# Editing a minibinder against a head-tail adaptor protein

Target, a head-tail adaptor protein from an unclassified Aureimonas: MSLIASKLVHRITIERANQTADRYGAMIETWAPLASVRAEIVEERHQRENEDEREIDASNIVLRARRLPGLSLSDRVTLAGQTFAIVSFAPTEDRRGVEITCEVRA

Starting minibinder, 80 residues: NVFEKYRGKVIYLKEGDTYYAFDFEDMLAKIINTASPIKQKYYVDLEDALEKYRELWNRFEKGGNEISEEEFEEALKKIQ

The predicted pose of the binder on its target:
Amino acid sequence: MSLIASKLVHRITIERANQTADRYGAMIETWAPLASVRAEIVEERHQRENEDEREIDASNIVLRARRLPGLSLSDRVTLAGQTFAIVSFAPTEDRRGVEITCEVRA
Amino acid sequence: NVFEKYRGKVIYLKEGDTYYAFDFEDMLAKIINTASPIKQKYYVDLEDALEKYRELWNRFEKGGNEISEEEFEEALKKIQ
Repeated sequence: MSLIASKLVHRITIERANQTADRYGAMIETWAPLASVRAEIVEERHQRENEDEREIDASNIVLRARRLPGLSLSDRVTLAGQTFAIVSFAPTEDRRGVEITCEVRA
Repeated sequence: NVFEKYRGKVIYLKEGDTYYAFDFEDMLAKIINTASPIKQKYYVDLEDALEKYRELWNRFEKGGNEISEEEFEEALKKIQ
């Protein structure tokens, strides 16, 4: 599948954690934005087959965005106020973009 | 329109300690700040960047603030 610009309609923020020392020498984790880009929601695996089982929300999405060098599995994605962990990512078939598989944090 | 005018080009701009690469081929903007404590490149969709940095872009179109690729790359070295 190729990246289709007109389908990039959902705004996402990608953030990366940085480790810094505070003034007392304790290591603290801070999150800084790495990207603010639009994405396509390619797939939502929400509510599984048992969506009547409210305990397991729609928790996995596949996003497609323009190519972003240097993504890491430790980065996180925010979409519509919801934060997701990155499970995997790979180039699109045309290699003009990236597909990002995300899982909501419980 | 601006996307046809600059198709396939990268326009490099500077404002204070902030350096911008508007990439009309990849349709992204890359932004760095050499005075920031966080040493990361920041990516924004080009359309959003052109709107967010409209004043900066207008100054460029009036003949100001453009820099070379070499100056942008030298700024990149400062954040490593």

The site centered on a target strand running through L34, A35 and S36. The binder's fourth strand paired with it through the backbones of Y43 and D45, while binder Y42 and Y43 covered a largely nonpolar patch and binder I38 rested against target A32. Nearby, target R11, R38 and R66 faced the binder's acidic D45, E47 and D48, and binder M27 and L28 leaned on R66.

All structures and outcomes here come from computed estimates of interface quality, with no experimental support.

## The fourth strand and the loop before it

Predicted binding of the target after Y42D deteriorated sharply. The tyrosine had lain across target P33 through S36, and the aspartate design could not be placed reliably. A short, charged side chain is costly to take out of water and probably suited this surface poorly, so the starting design remained the current lead.

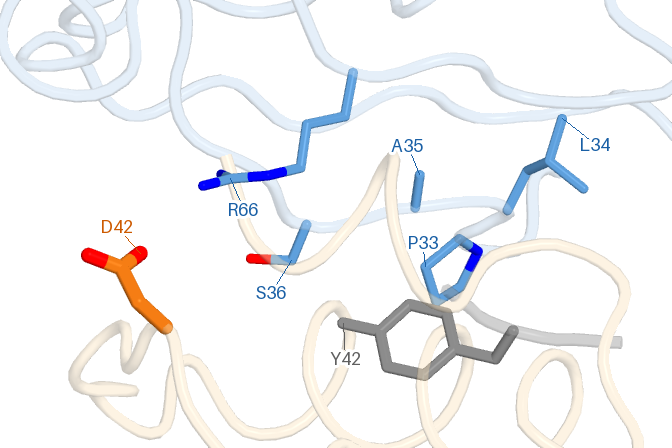
Y42D overlaid on the earlier pose, with the old side chain gray, the new one orange, and target P33 through S36 and R66 blue. The close-ups each come from a single predicted structure, whose polar contacts are dashed; the description keeps to bonds found in a majority of the models.

Relative to the current lead, L28I and D45L together greatly weakened the predicted association, leaving no trustworthy binding mode. Binder L28 had touched target R66, while D45 had formed a salt bridge with it and hydrogen-bonded to the backbone of target R38. A leucine side chain can make neither bond, though either edit may have contributed.

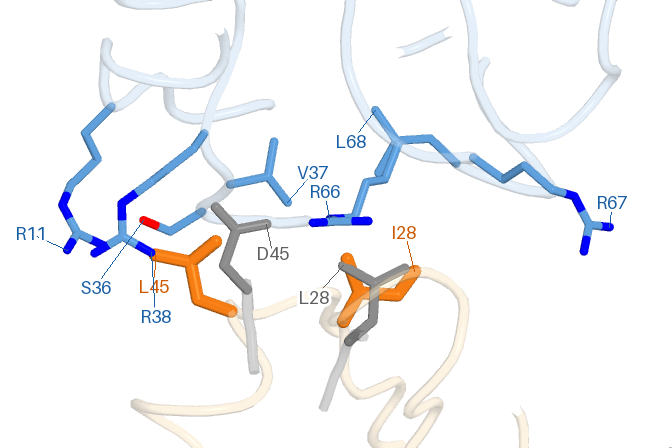
L28I and D45L near target R11, R38, R66 and L68.

Within the binder, Y42K decreased the predicted affinity. Lysine kept contact with target L34 but gave up P33, A35 and S36. Its slender chain and charged tip seemed a poor cover for the patch.

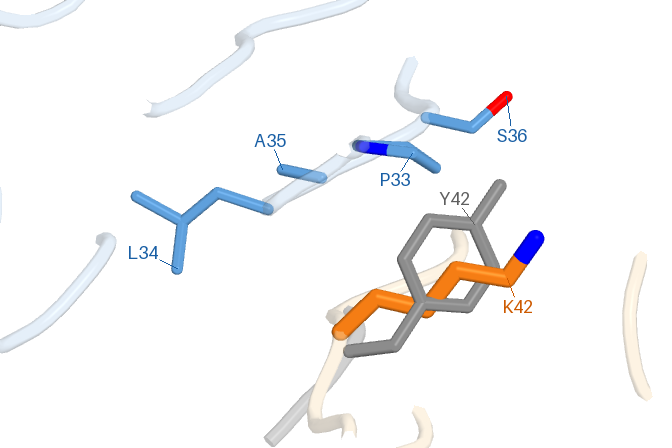
Y42K beside target P33, L34, A35 and S36.

Computed binding after K41Y was far better than that of the current lead. The lysine, in a binder loop, had only grazed target L34. Tyrosine settled against that leucine and hydrogen-bonded to the backbone of target P69 and G70, and binder D45 gained a salt bridge to target R11. A ring tipped with a hydroxyl plausibly suited a spot offering both nonpolar surface and exposed backbone. This design became the current lead.

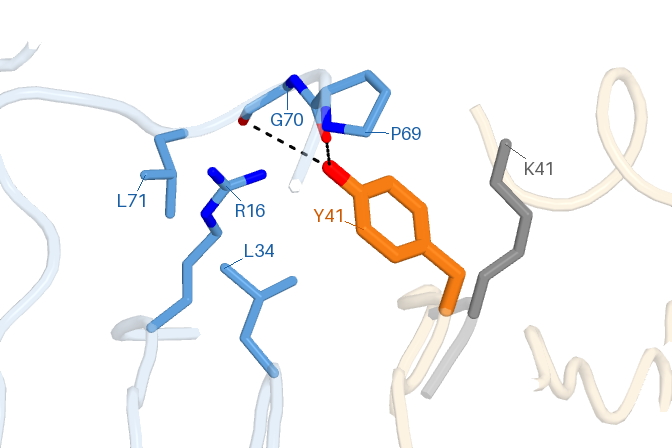
K41Y with target L34, P69 and G70.

In models of the complex, the design with Y43R and V44A bound far less favorably than the current lead, and its placement was uncertain. Binder Y43 had nestled against target A35, L68 and P69, whereas V44 had only brushed target S36 and V37. Putting a charge into that nonpolar niche may have hurt, as may replacing a strand-favoring valine.

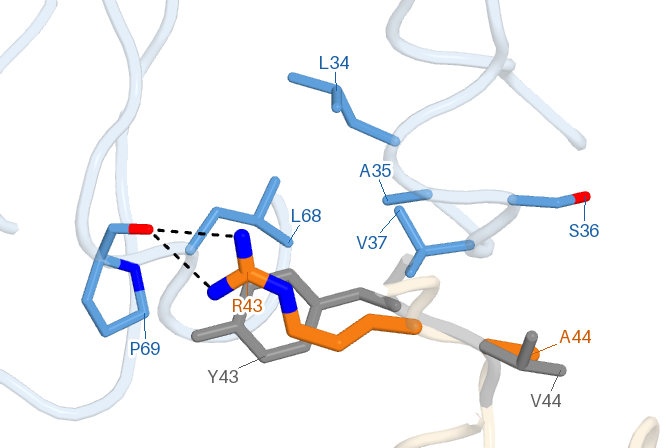
Y43R and V44A near target L34 through V37, L68 and P69.

## Around the paired strands

With M27V and K39L in place, the binder was predicted to fall far short of the current lead. Valine still met target R66, as methionine had. Binder L39 skimmed target A32 and P33, where lysine had made no lasting contact, and binder Y41 lost its hydrogen bond to target P69. These modest shifts did not explain so large a drop.

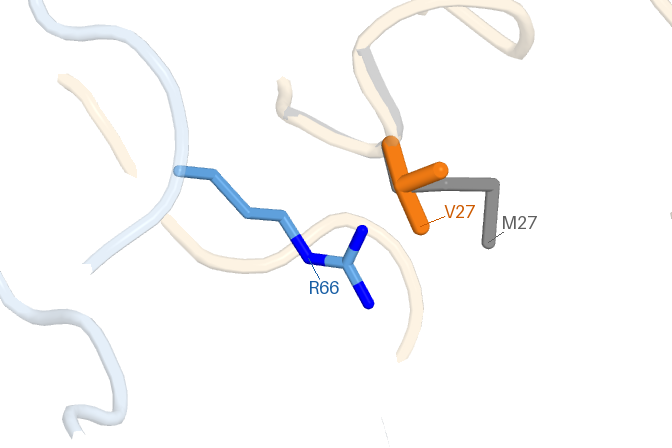
M27V beside target R66.

Modelled binding after Y43L remained comparable. Leucine preserved the backbone pairing with target L34 and S36 and the contacts with A35 and L68, losing only P69. An aromatic ring therefore appeared unnecessary if the side chain stayed hydrophobic. The current lead kept Y43.

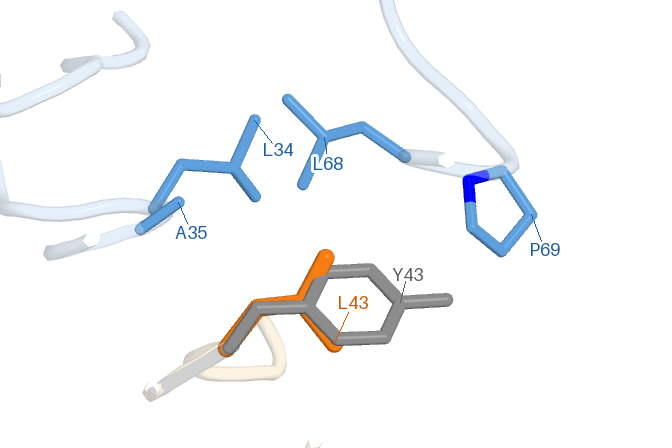
Y43L among target L34, A35, L68 and P69.

Compared with the current lead, E47D strengthened the predicted association. At this position in the binder's second helix, both acids formed a salt bridge with target R38, so the contacts alone did not explain the gain. The shorter aspartate may have given up less freedom to make the same bridge. The edit was carried forward alongside K41Y.

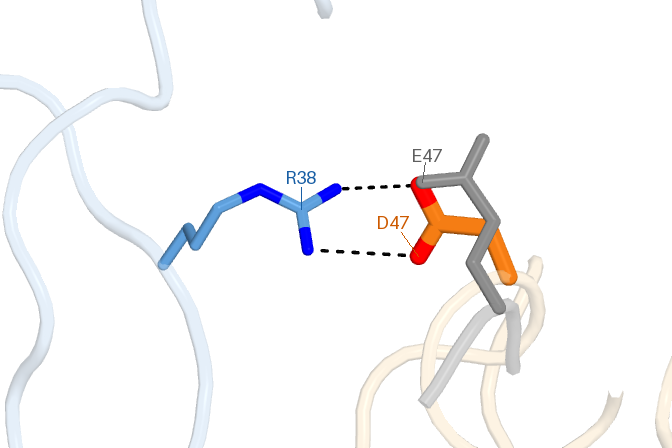
E47D facing target R38.

## The loop over target L34 and the second helix

Together, M27D and Y41N left the expected affinity about where it was. Binder D27 retained methionine's contact with target R66, adding a backbone hydrogen bond to it and a salt bridge to target R96. Binder N41 lost the tyrosine's bond to target G70 and only skimmed P33 and L34, while binder Y42 slipped off target P33, A35 and S36. Gains at one position may have offset losses at the other, and neither edit was kept.

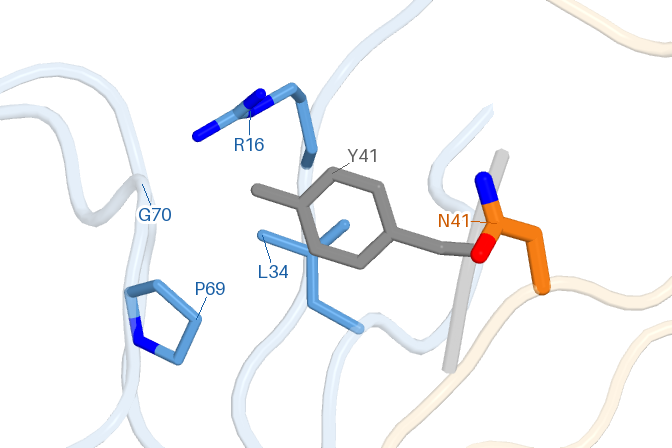
Y41N near target R16, L34, P69 and G70.

Predicted binding after Y41R was worse than that of the current lead. Arginine made only glancing contact with target L34 and lacked the hydrogen bond to G70. Like the original lysine, this flexible cation seemed unable to supply the snug contact of a ring.

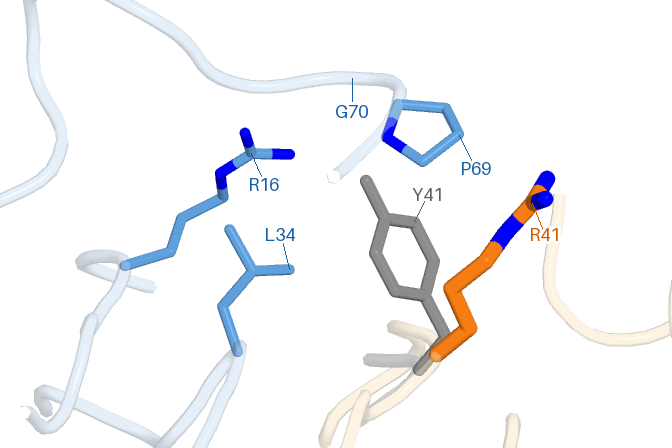
Y41R near target R16, L34, P69 and G70.

In the modelled complex, the design with Q40N and D48T bound less favorably than the current lead. Binder position 40 touched the target only lightly either way. Threonine, however, traded D48's salt bridges with target R11 and R38 for a hydrogen bond to R38, and binder Y41 lost its bond to target G70. The missing charge was a likely cause, though the edits were not separated.

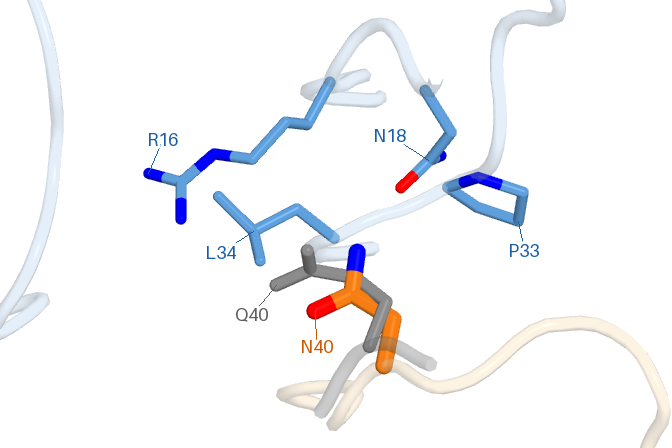
Q40N with target R16, N18, P33 and L34.

With D48G in place, the binder was computed to underperform the current lead by a wide margin. Both salt bridges vanished, glycine held no stable contact, and binder Y41 again let go of target G70. This pointed to a need for the acid, although glycine can also destabilize a helix.

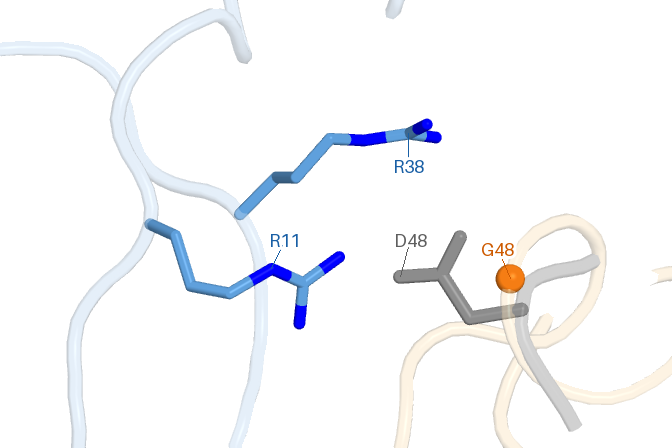
D48G opposite target R11 and R38.

## Where the strand meets the arginines

Computed binding after Y43R and D45L deteriorated severely, with no dependable placement on the target. Binder Y43 had covered target A35, L68 and P69, and D45 had been bridging to target R11, R38 and R66. The pair put charge against nonpolar surface and hydrocarbon among charges, and either mismatch could have mattered.

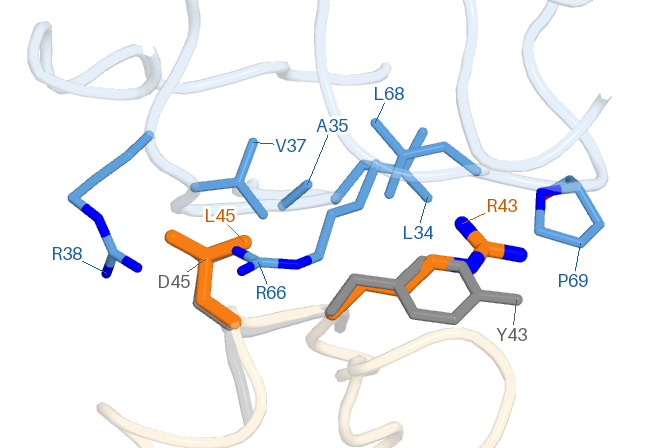
Y43R and D45L overlaid on the earlier pose, near target A35, R38, R66, L68 and P69.

Against the current lead, D45Q greatly weakened the modelled association. Glutamine hydrogen-bonded to the backbone of target R38 and paired its own backbone with S36, but the salt bridges were gone. Binder L28, Y41 and Y43 also lost contacts with target R66, G70 and L68, respectively, while binder Q40 picked up target R16. Hydrogen bonding apparently could not stand in for negative charge.

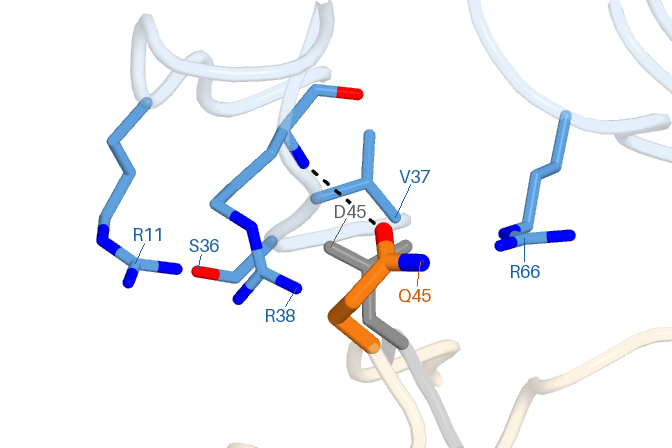
D45Q among target R11, S36, V37, R38 and R66.

## Target R66 and the nonpolar patch

The combination of M27E and Y42F did not appreciably alter the predicted affinity. Glutamate kept methionine's contact with target R66 and added a salt bridge, while phenylalanine covered target P33 through S36 just as tyrosine had. The hydroxyl looked dispensable, and the new bridge brought no evident net gain. The current lead was unchanged.

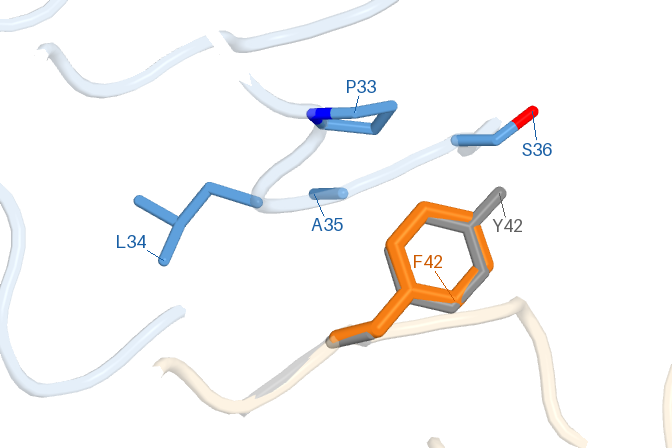
Y42F beside target P33, L34, A35 and S36.

Expected binding after M27E and Y42L was better than that of the current lead. Binder E27 again bridged to target R66. Leucine lay against target P33, L34 and A35 without reaching S36, and binder Y41 lost its bond to target G70. Since this design differed from the previous one only at position 42, leucine was favored over phenylalanine in this setting. The contacts did not show why, but a branched side chain may have fitted better. Both edits entered the current lead.

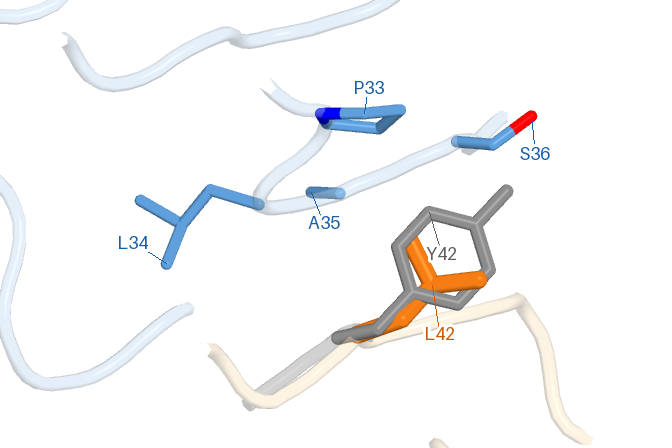
Y42L beside target P33, L34, A35 and S36.

When modelled with the target, the design carrying E27D and L28A bound less favorably than the current lead. The shorter acid lost its salt bridge and scarcely reached target R66, while alanine gave up leucine's hold on R66 and L68. Binder Q40 left target L34 and hydrogen-bonded to N18, and binder Y43 bonded to the backbone of target R67. Those additions apparently did not make up for shortening both side chains.

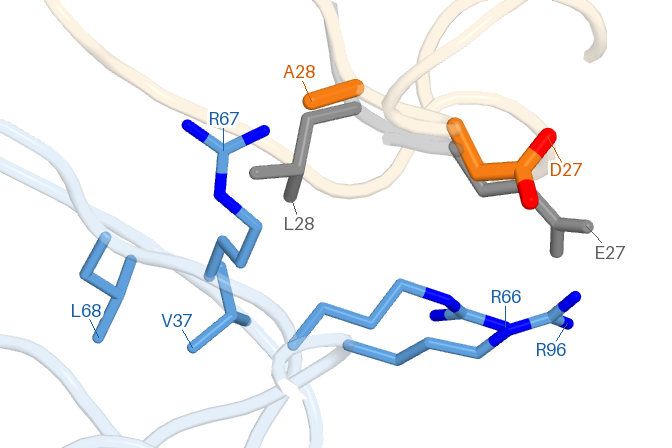
E27D and L28A near target R66, R67, L68 and R96.

With L28E in place, the binder trailed the current lead badly in the predictions. Leucine had sat against target R66 and L68, whereas glutamate merely brushed R67. Despite the nearby positive charges, this position seemed to call for nonpolar contact, which an arginine's hydrocarbon stem can also offer.

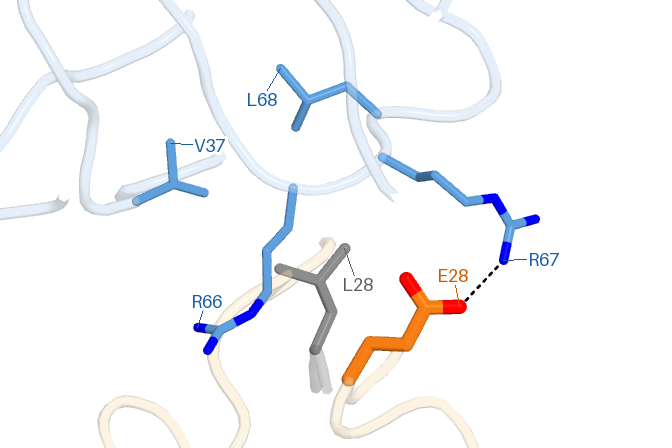
L28E near target V37, R66, R67 and L68.

Predicted binding after D45S deteriorated steeply, and no reliable complex emerged. In the current lead, the aspartate had touched target V37, bonded to the backbone of R38 and formed salt bridges with R38 and R66. Serine is polar but neutral, so the loss again suggested that charge mattered here.

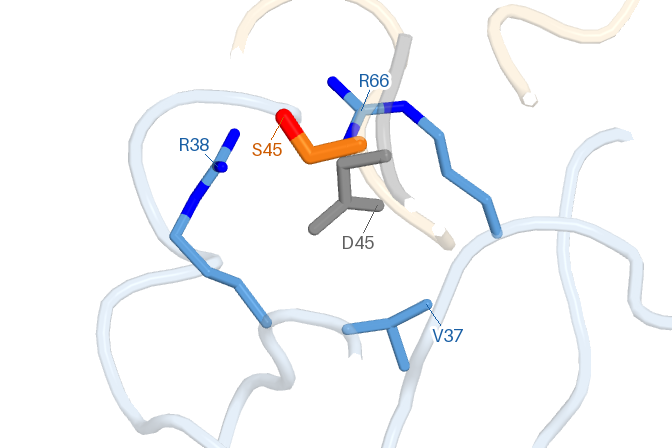
D45S overlaid on the earlier pose, with target V37, R38 and R66.

## The whole interface

The best design combined M27E, K41Y, Y42L and E47D. It was predicted to bind far better than the starting design, with a confidently modelled interface that also included a salt bridge from binder D26 to target R67.

Final sequence: NVFEKYRGKVIYLKEGDTYYAFDFEDELAKIINTASPIKQYLYVDLDDALEKYRELWNRFEKGGNEISEEEFEEALKKIQ

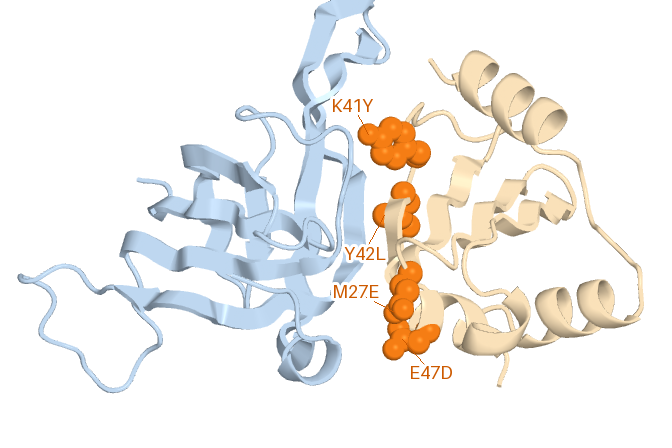
The final complex, with the target pale blue, the binder pale orange, and the side chains changed by M27E, K41Y, Y42L and E47D as orange spheres.

The predictions favored a binder that paired a strand with target L34 through S36 and covered the surrounding surface with hydrophobic side chains. On the binder, that meant tyrosine at 41, leucine ahead of an aromatic ring at 42, tyrosine or leucine at 43, and leucine at 28 against target R66 and L68.

Opposite target R11, R38 and R66, they favored aspartates at binder positions 45, 47 and 48. Position 27 was more accommodating, and its glutamate was never tested alone. The changes to avoid, by these predictions, were removing the negative charge at binder 45 or 48 and placing charged side chains at 28, 41, 42 or, less certainly, 43.